# Fitting a nanobody to a Spiroplasma Asp23/Gls24 protein

The starting design is a 120-residue nanobody with no well-defined position on its target, an Asp23/Gls24 family envelope stress response protein from an unclassified Spiroplasma (possibly just one domain of it). All structures and outcomes here are computed predictions, not laboratory measurements.

Target: MYLNVKQSEKGSINIAEGVVAGILKEQINRFILKSVKDFDIRVFISSDRSIYITINMFLSKTEDAITLSESAIIASVNKSVKTLTNLTPKNVAFAYIKK

Starting nanobody: QVQLQESGGGLVQPGGSLRLSCTASESISNIVVMGWYRQISGKERELVARIFISSGITDYSDSVKGRFTITRDNTKNTVYLQMNSLKRGDTAVYYCNAIVPRDGELEAIWGQGTQVTVSS

Residues are numbered sequentially along each chain, not by an antibody scheme. Every mutation is in the nanobody, and each trial is built on and compared with the running best.

## The CDR2 and CDR3 loops

Trial 1. What does S54R do in CDR2, where Ser54 has no reliable contacts to go on?

Result: Predicted binding is unchanged, and the starting design stays. Arg54 forms a salt bridge with the target's Glu26, but this charge pair is apparently not enough by itself.

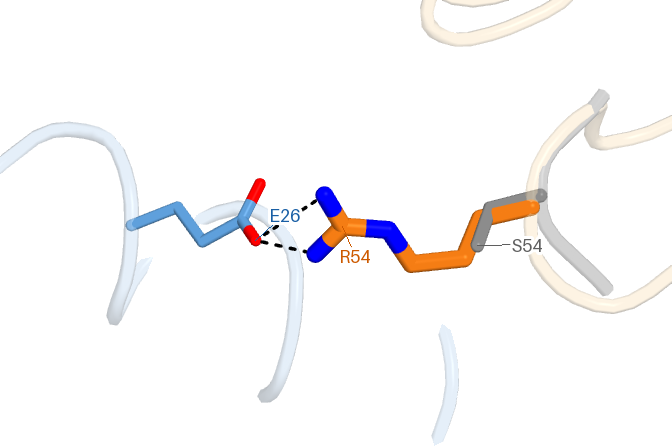
S54R beside target Glu26, with the old side chain gray, the new one orange and target residues blue. Only one of the repeated predictions is pictured each time, with dashes for its possible hydrogen bonds; a bond that most other predictions lack is treated as absent in the text.

Trial 2. What about G104Y, which puts an aromatic ring on a CDR3 glycine with no known partner?

Result: The variant is predicted to bind about as well, and is not kept. Its placement remains uncertain.

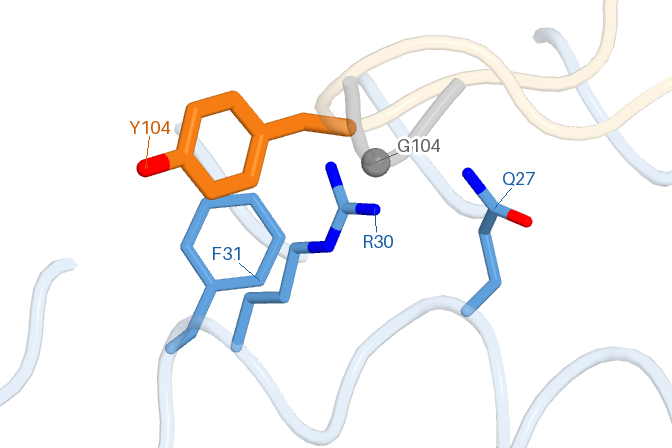
G104Y with target Gln27, Arg30 and Phe31.

Trial 3. How does F52M/G104H fare, making a CDR2 side chain flexible and adding a polar ring to CDR3, both at sites without established contacts?

Result: Predicted binding is reduced. With no dependable pose, contacts cannot explain why.

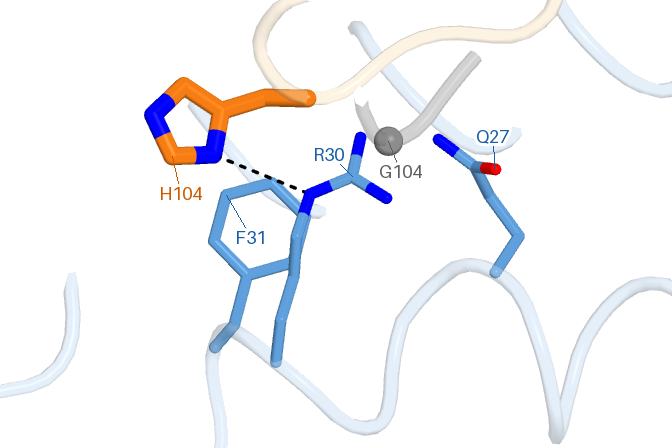
G104H with target Gln27, Arg30 and Phe31.

Trial 4. F52L/I99H/E105D removes a ring, makes a hydrophobic site polar and shortens an acid, again at unplaced residues. What follows?

Result: This design is predicted to bind worse. It also lacks a clear pose, so no single mutation can be blamed.

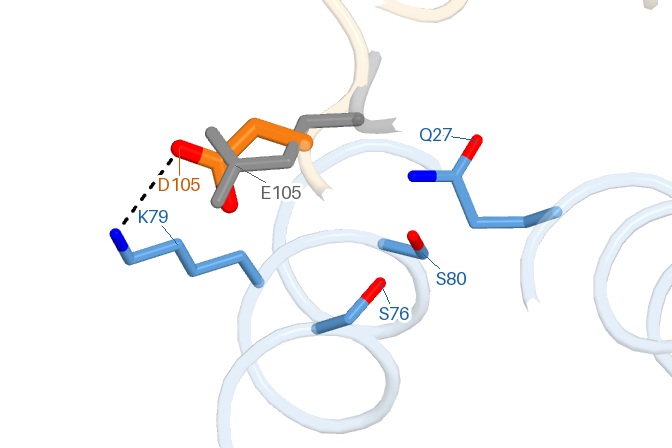
E105D with target Gln27, Ser76, Lys79 and Ser80.

Trial 5. What happens with R50Y/E105Y/L106F, which turns two charged residues and a leucine, their partners still unknown, into aromatics?

Result: Weaker binding is predicted. The added rings give the nanobody no definite seat.

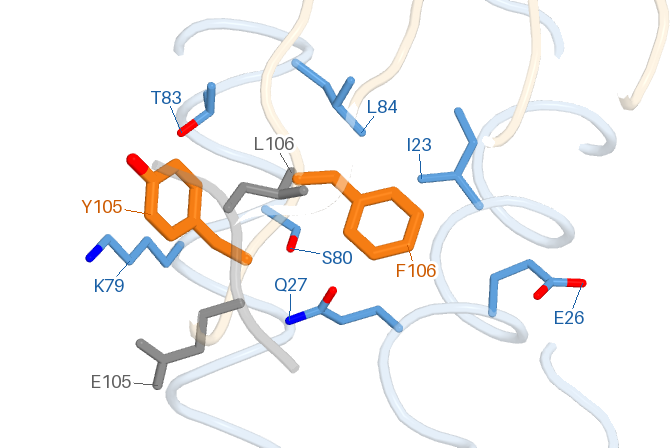
L106F and E105Y with target Ile23, Glu26, Gln27, Lys79, Ser80, Thr83 and Leu84.

Trial 6. Pro101 in CDR3 has no defined contact either. What is the effect of P101N?

Result: Predicted binding is improved, and this becomes the running best. The nanobody now has a definite pose, with Asn101 lightly touching the target's Glu26 and Gln27. Since that contact is slight, the gain may come from the loop itself: removing proline frees the backbone and restores an NH group.

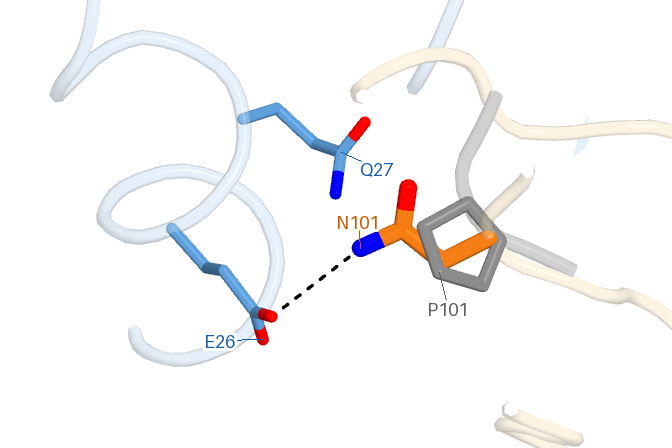
P101N with target Glu26 and Gln27.

## The loops against the target's helices

Trial 7. The nanobody's Phe52 packs against target Val19 and Ile23, while its Asp59 grazes target Tyr2. How does F52T/D59G compare?

Result: Predicted binding is reduced, and the pose becomes uncertain again. Threonine probably cannot cover the hydrophobic patch as the ring does, though the glycine may contribute too.

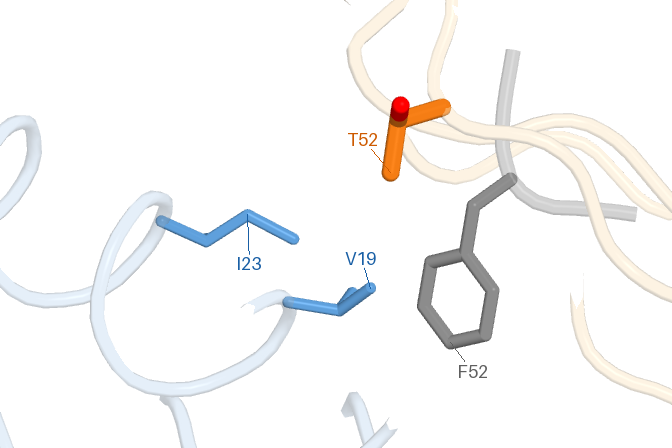
F52T with target Val19 and Ile23.

Trial 8. Besides Phe52, the nanobody rests Ile99 on target Thr83 and Leu84, and Leu106 on those two plus Ile23, Gln27 and Ser80. What does F52W/I99L/L106E do?

Result: It is predicted to bind far more weakly, with no reliable pose. Burying a charge at 106 is a likely cost, but the bulkier tryptophan and differently branched leucine could also fit poorly.

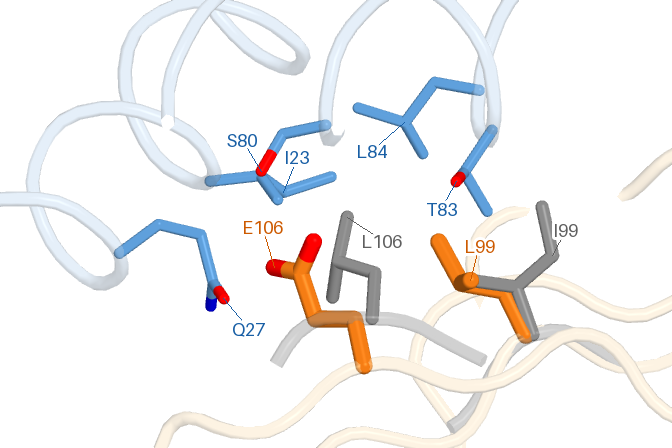
L106E and I99L, laid onto the earlier design's pose, with target Ile23, Gln27, Ser80, Thr83 and Leu84.

Trial 9. Ser54 has no consistent partner, and the backbone of Gly104 hydrogen-bonds to target Arg30. What does S54R/G104Y do in this setting?

Result: The pair is predicted to bind better and is carried forward. The pose shifts: Tyr104 lies against target Gln27 and Arg30, its backbone now bonding to Gln27, while Arg54 only brushes target Glu26. Each mutation was neutral alone in the starting design, so they may need each other or the pose that comes with Asn101.

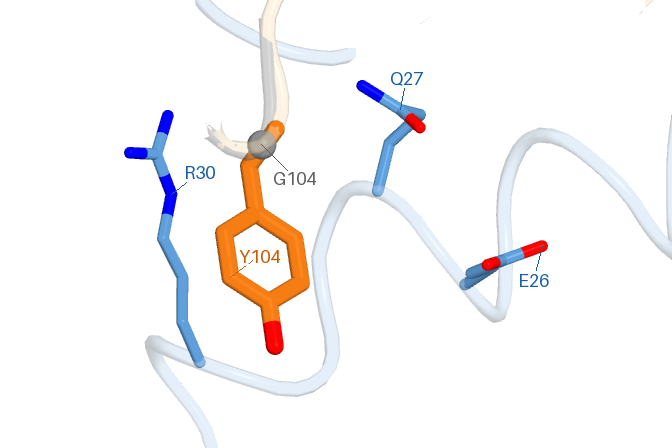
G104Y with target Glu26, Gln27 and Arg30.

Trial 10. Val32 in CDR1 sits against target Ile23, and Asn101 now hydrogen-bonds to target Gln27. Where does V32G/N101I lead?

Result: Predicted binding is greatly reduced, and the pose is lost. Glycine has no side chain to pack, and isoleucine's cannot hydrogen-bond; either could be responsible.

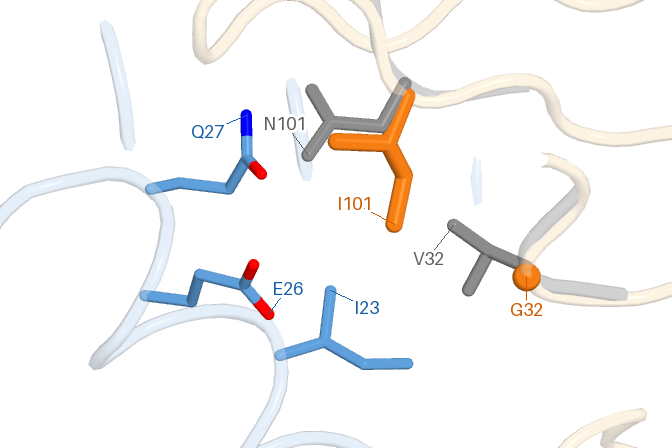
N101I and V32G, laid onto the earlier design's pose, with target Ile23, Glu26 and Gln27.

Trial 11. The nanobody's Arg50 donates a hydrogen bond to the backbone of target Leu84, and its Asp103 just reaches target Arg30. How does R50W/D103Y fare?

Result: It is predicted to bind much worse. Trp50 packs against target Met1, Leu3 and Val19 but loses the hydrogen bond, and Tyr103 finds no stable partner. The nanobody shifts, bringing Phe52 onto target Gly22 and Glu105 onto target Lys79. Meanwhile Val32, Ile99 and Tyr104 lose their packing on target Ile23, Thr83 and Gln27, respectively. The new contacts seem a poor trade for the old arrangement.

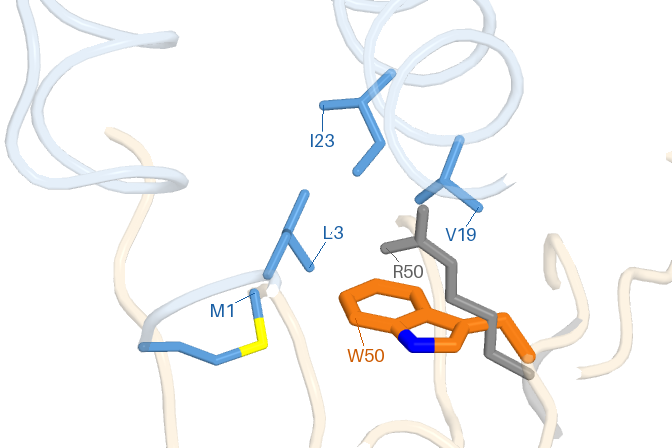
R50W, with the old binder laid onto the new pose, beside target Met1, Leu3, Val19 and Ile23.

Trial 12. Ile57 in CDR2 lies on target Ile15 and Val19. What difference does I57M make?

Result: The design is predicted to bind more tightly and becomes the running best. Met57 keeps both contacts and adds target Ala16. Its longer, unbranched side chain probably follows this hydrophobic helix surface more closely.

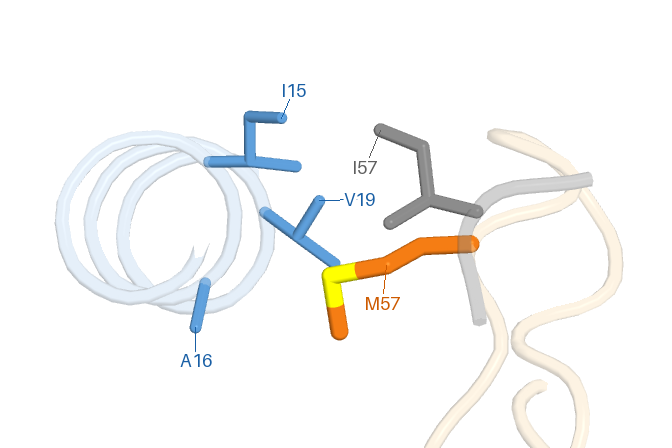
I57M with target Ile15, Ala16 and Val19.

Trial 13. The nanobody's Phe52 covers target Val19 and Ile23; Tyr104 covers Gln27 and Arg30; and Leu106 covers Gln27, Ser80, Thr83 and Leu84. What comes of F52I/Y104F/L106E?

Result: Far weaker binding is predicted, and no clear pose survives. Glu106 again coincides with a large loss, which suggests a buried charge is costly, though losing the ring at 52 or the hydroxyl at 104 may also matter.

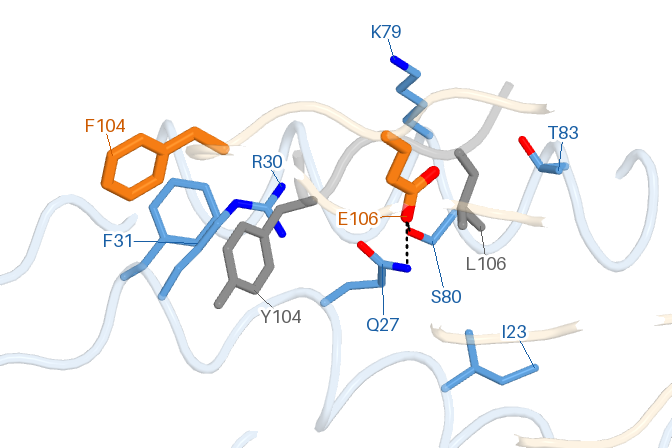
L106E and Y104F with target Ile23, Gln27, Arg30, Phe31, Lys79, Ser80 and Thr83.

## The rim and centre of the interface

Trial 14. The nanobody's Val33, Ser55 and Ala108 only skim target Leu84, Val19 and Thr83, respectively. What does V33T/S55V/A108M change?

Result: Predicted binding is improved, and all three mutations are kept. Val55 packs against target Val19 and Met108 against target Thr83, while Thr33 makes no lasting contact. Added nonpolar packing at the rim is a plausible cause, though no mutation is tested alone.

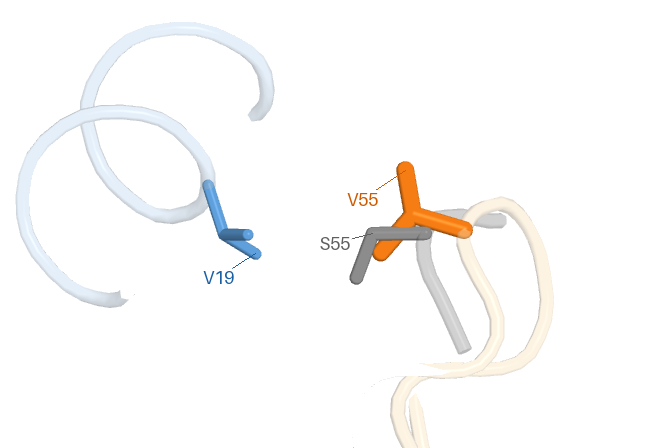
S55V with target Val19.

Trial 15. Phe52 and Val55 share target Val19, and Phe52 also meets target Ile23. How does F52Y/V55I, a little larger at both sites, compare?

Result: It is predicted to bind worse. The partners stay the same but the pose moves, so the contacts do not explain the loss. The added hydroxyl or extra carbon may crowd a snug fit.

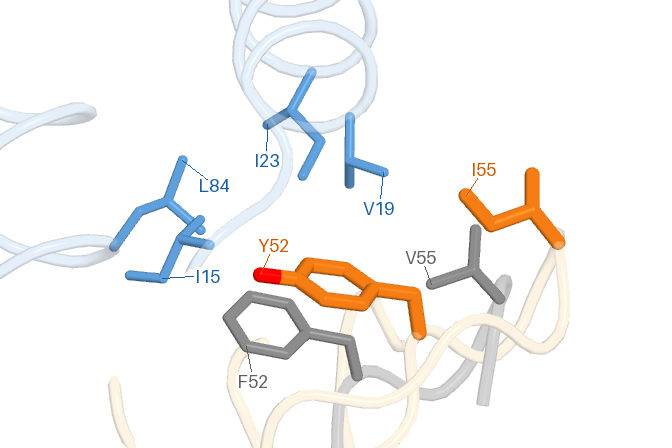
F52Y and V55I with target Ile15, Val19, Ile23 and Leu84.

Trial 16. Met57 spans target Ile15, Ala16 and Val19, while Tyr104 lies on target Gln27 and Arg30. What is the outcome of M57Y/Y104G?

Result: Predicted binding is reduced. Tyr57 touches the same residues as methionine. Gly104 keeps the backbone hydrogen bond to target Gln27, and Asp103 gains one to target Arg30, but the ring's packing is gone. That loss is the likelier cause, although Tyr57 may also fit less well.

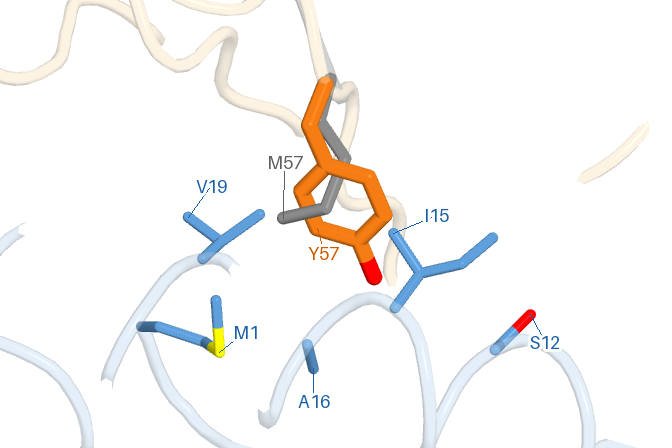
M57Y with target Met1, Ser12, Ile15, Ala16 and Val19.

Trial 17. Arg50 packs against target Met1 and bonds to the backbone of target Leu84, while Asp59 lightly touches target Met1, Tyr2 and Leu3. What do the conservative swaps R50K/D59N do?

Result: The variant is predicted to bind far more weakly. Lys50 keeps the hydrogen bond but loses the Met1 packing, and Met108 comes away from target Thr83. Asn59 packs against target Tyr2 and bonds to its backbone, yet that does not compensate. Arginine's broad, flat tip may matter, as may the charge at 59.

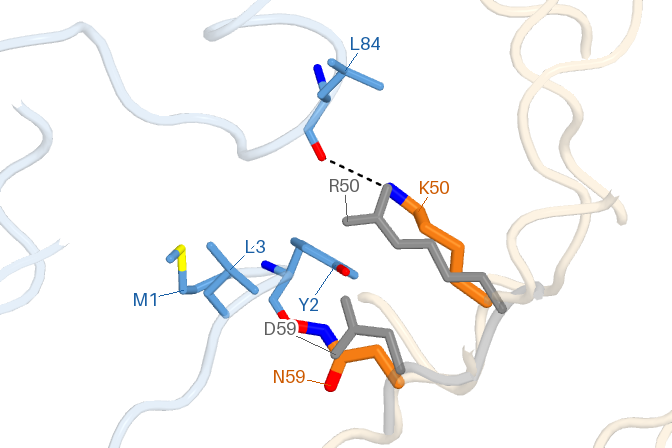
D59N and R50K with target Met1, Tyr2, Leu3 and Leu84.

## The whole interface

The best design is that of trial 14, carrying V33T/S54R/S55V/I57M/P101N/G104Y/A108M. It has a well-defined modelled interface and is predicted to bind far better than the start.

Final nanobody: QVQLQESGGGLVQPGGSLRLSCTASESISNIVTMGWYRQISGKERELVARIFIRVGMTDYSDSVKGRFTITRDNTKNTVYLQMNSLKRGDTAVYYCNAIVNRDYELEMIWGQGTQVTVSS

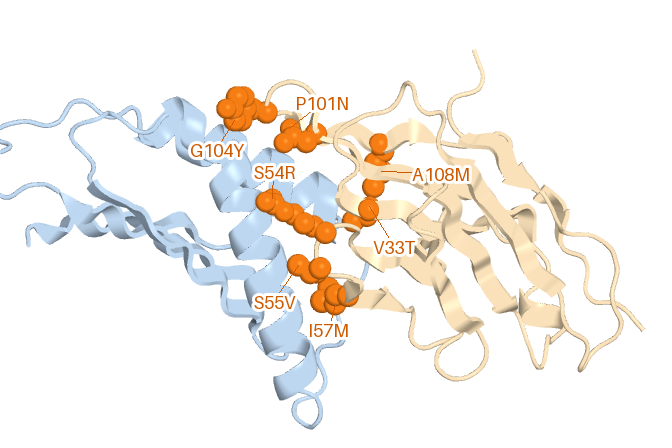
The final complex, with the target pale blue, the nanobody pale orange and the side chains that differ from the start as orange spheres.

The predictions favor close hydrophobic cover for the target's Ile15, Ala16, Val19 and Ile23, supplied by the nanobody's Val32, Phe52, Val55 and flexible Met57. The patch around target Ser80, Thr83 and Leu84 likewise takes nonpolar side chains: Ile99, Leu106 and Met108. The nanobody's Arg50 links the backbone of target Leu84 to target Met1, which also meets framework Leu47.

Along the polar edge, the predictions favor asparagine over proline at nanobody position 101, bonding to target Gln27, and a tyrosine at 104 lying across target Gln27 and Arg30. Complementary charges complete the modelled site, with Arg54 pairing with target Glu26, and Glu105 with target Arg30 and Lys79.

The changes to avoid are a charge at 106, replacing Phe52 or Arg50 even with close relatives, and stripping the side chain from 32 or 104. These warnings are inferences, since each such change is tried only alongside other mutations.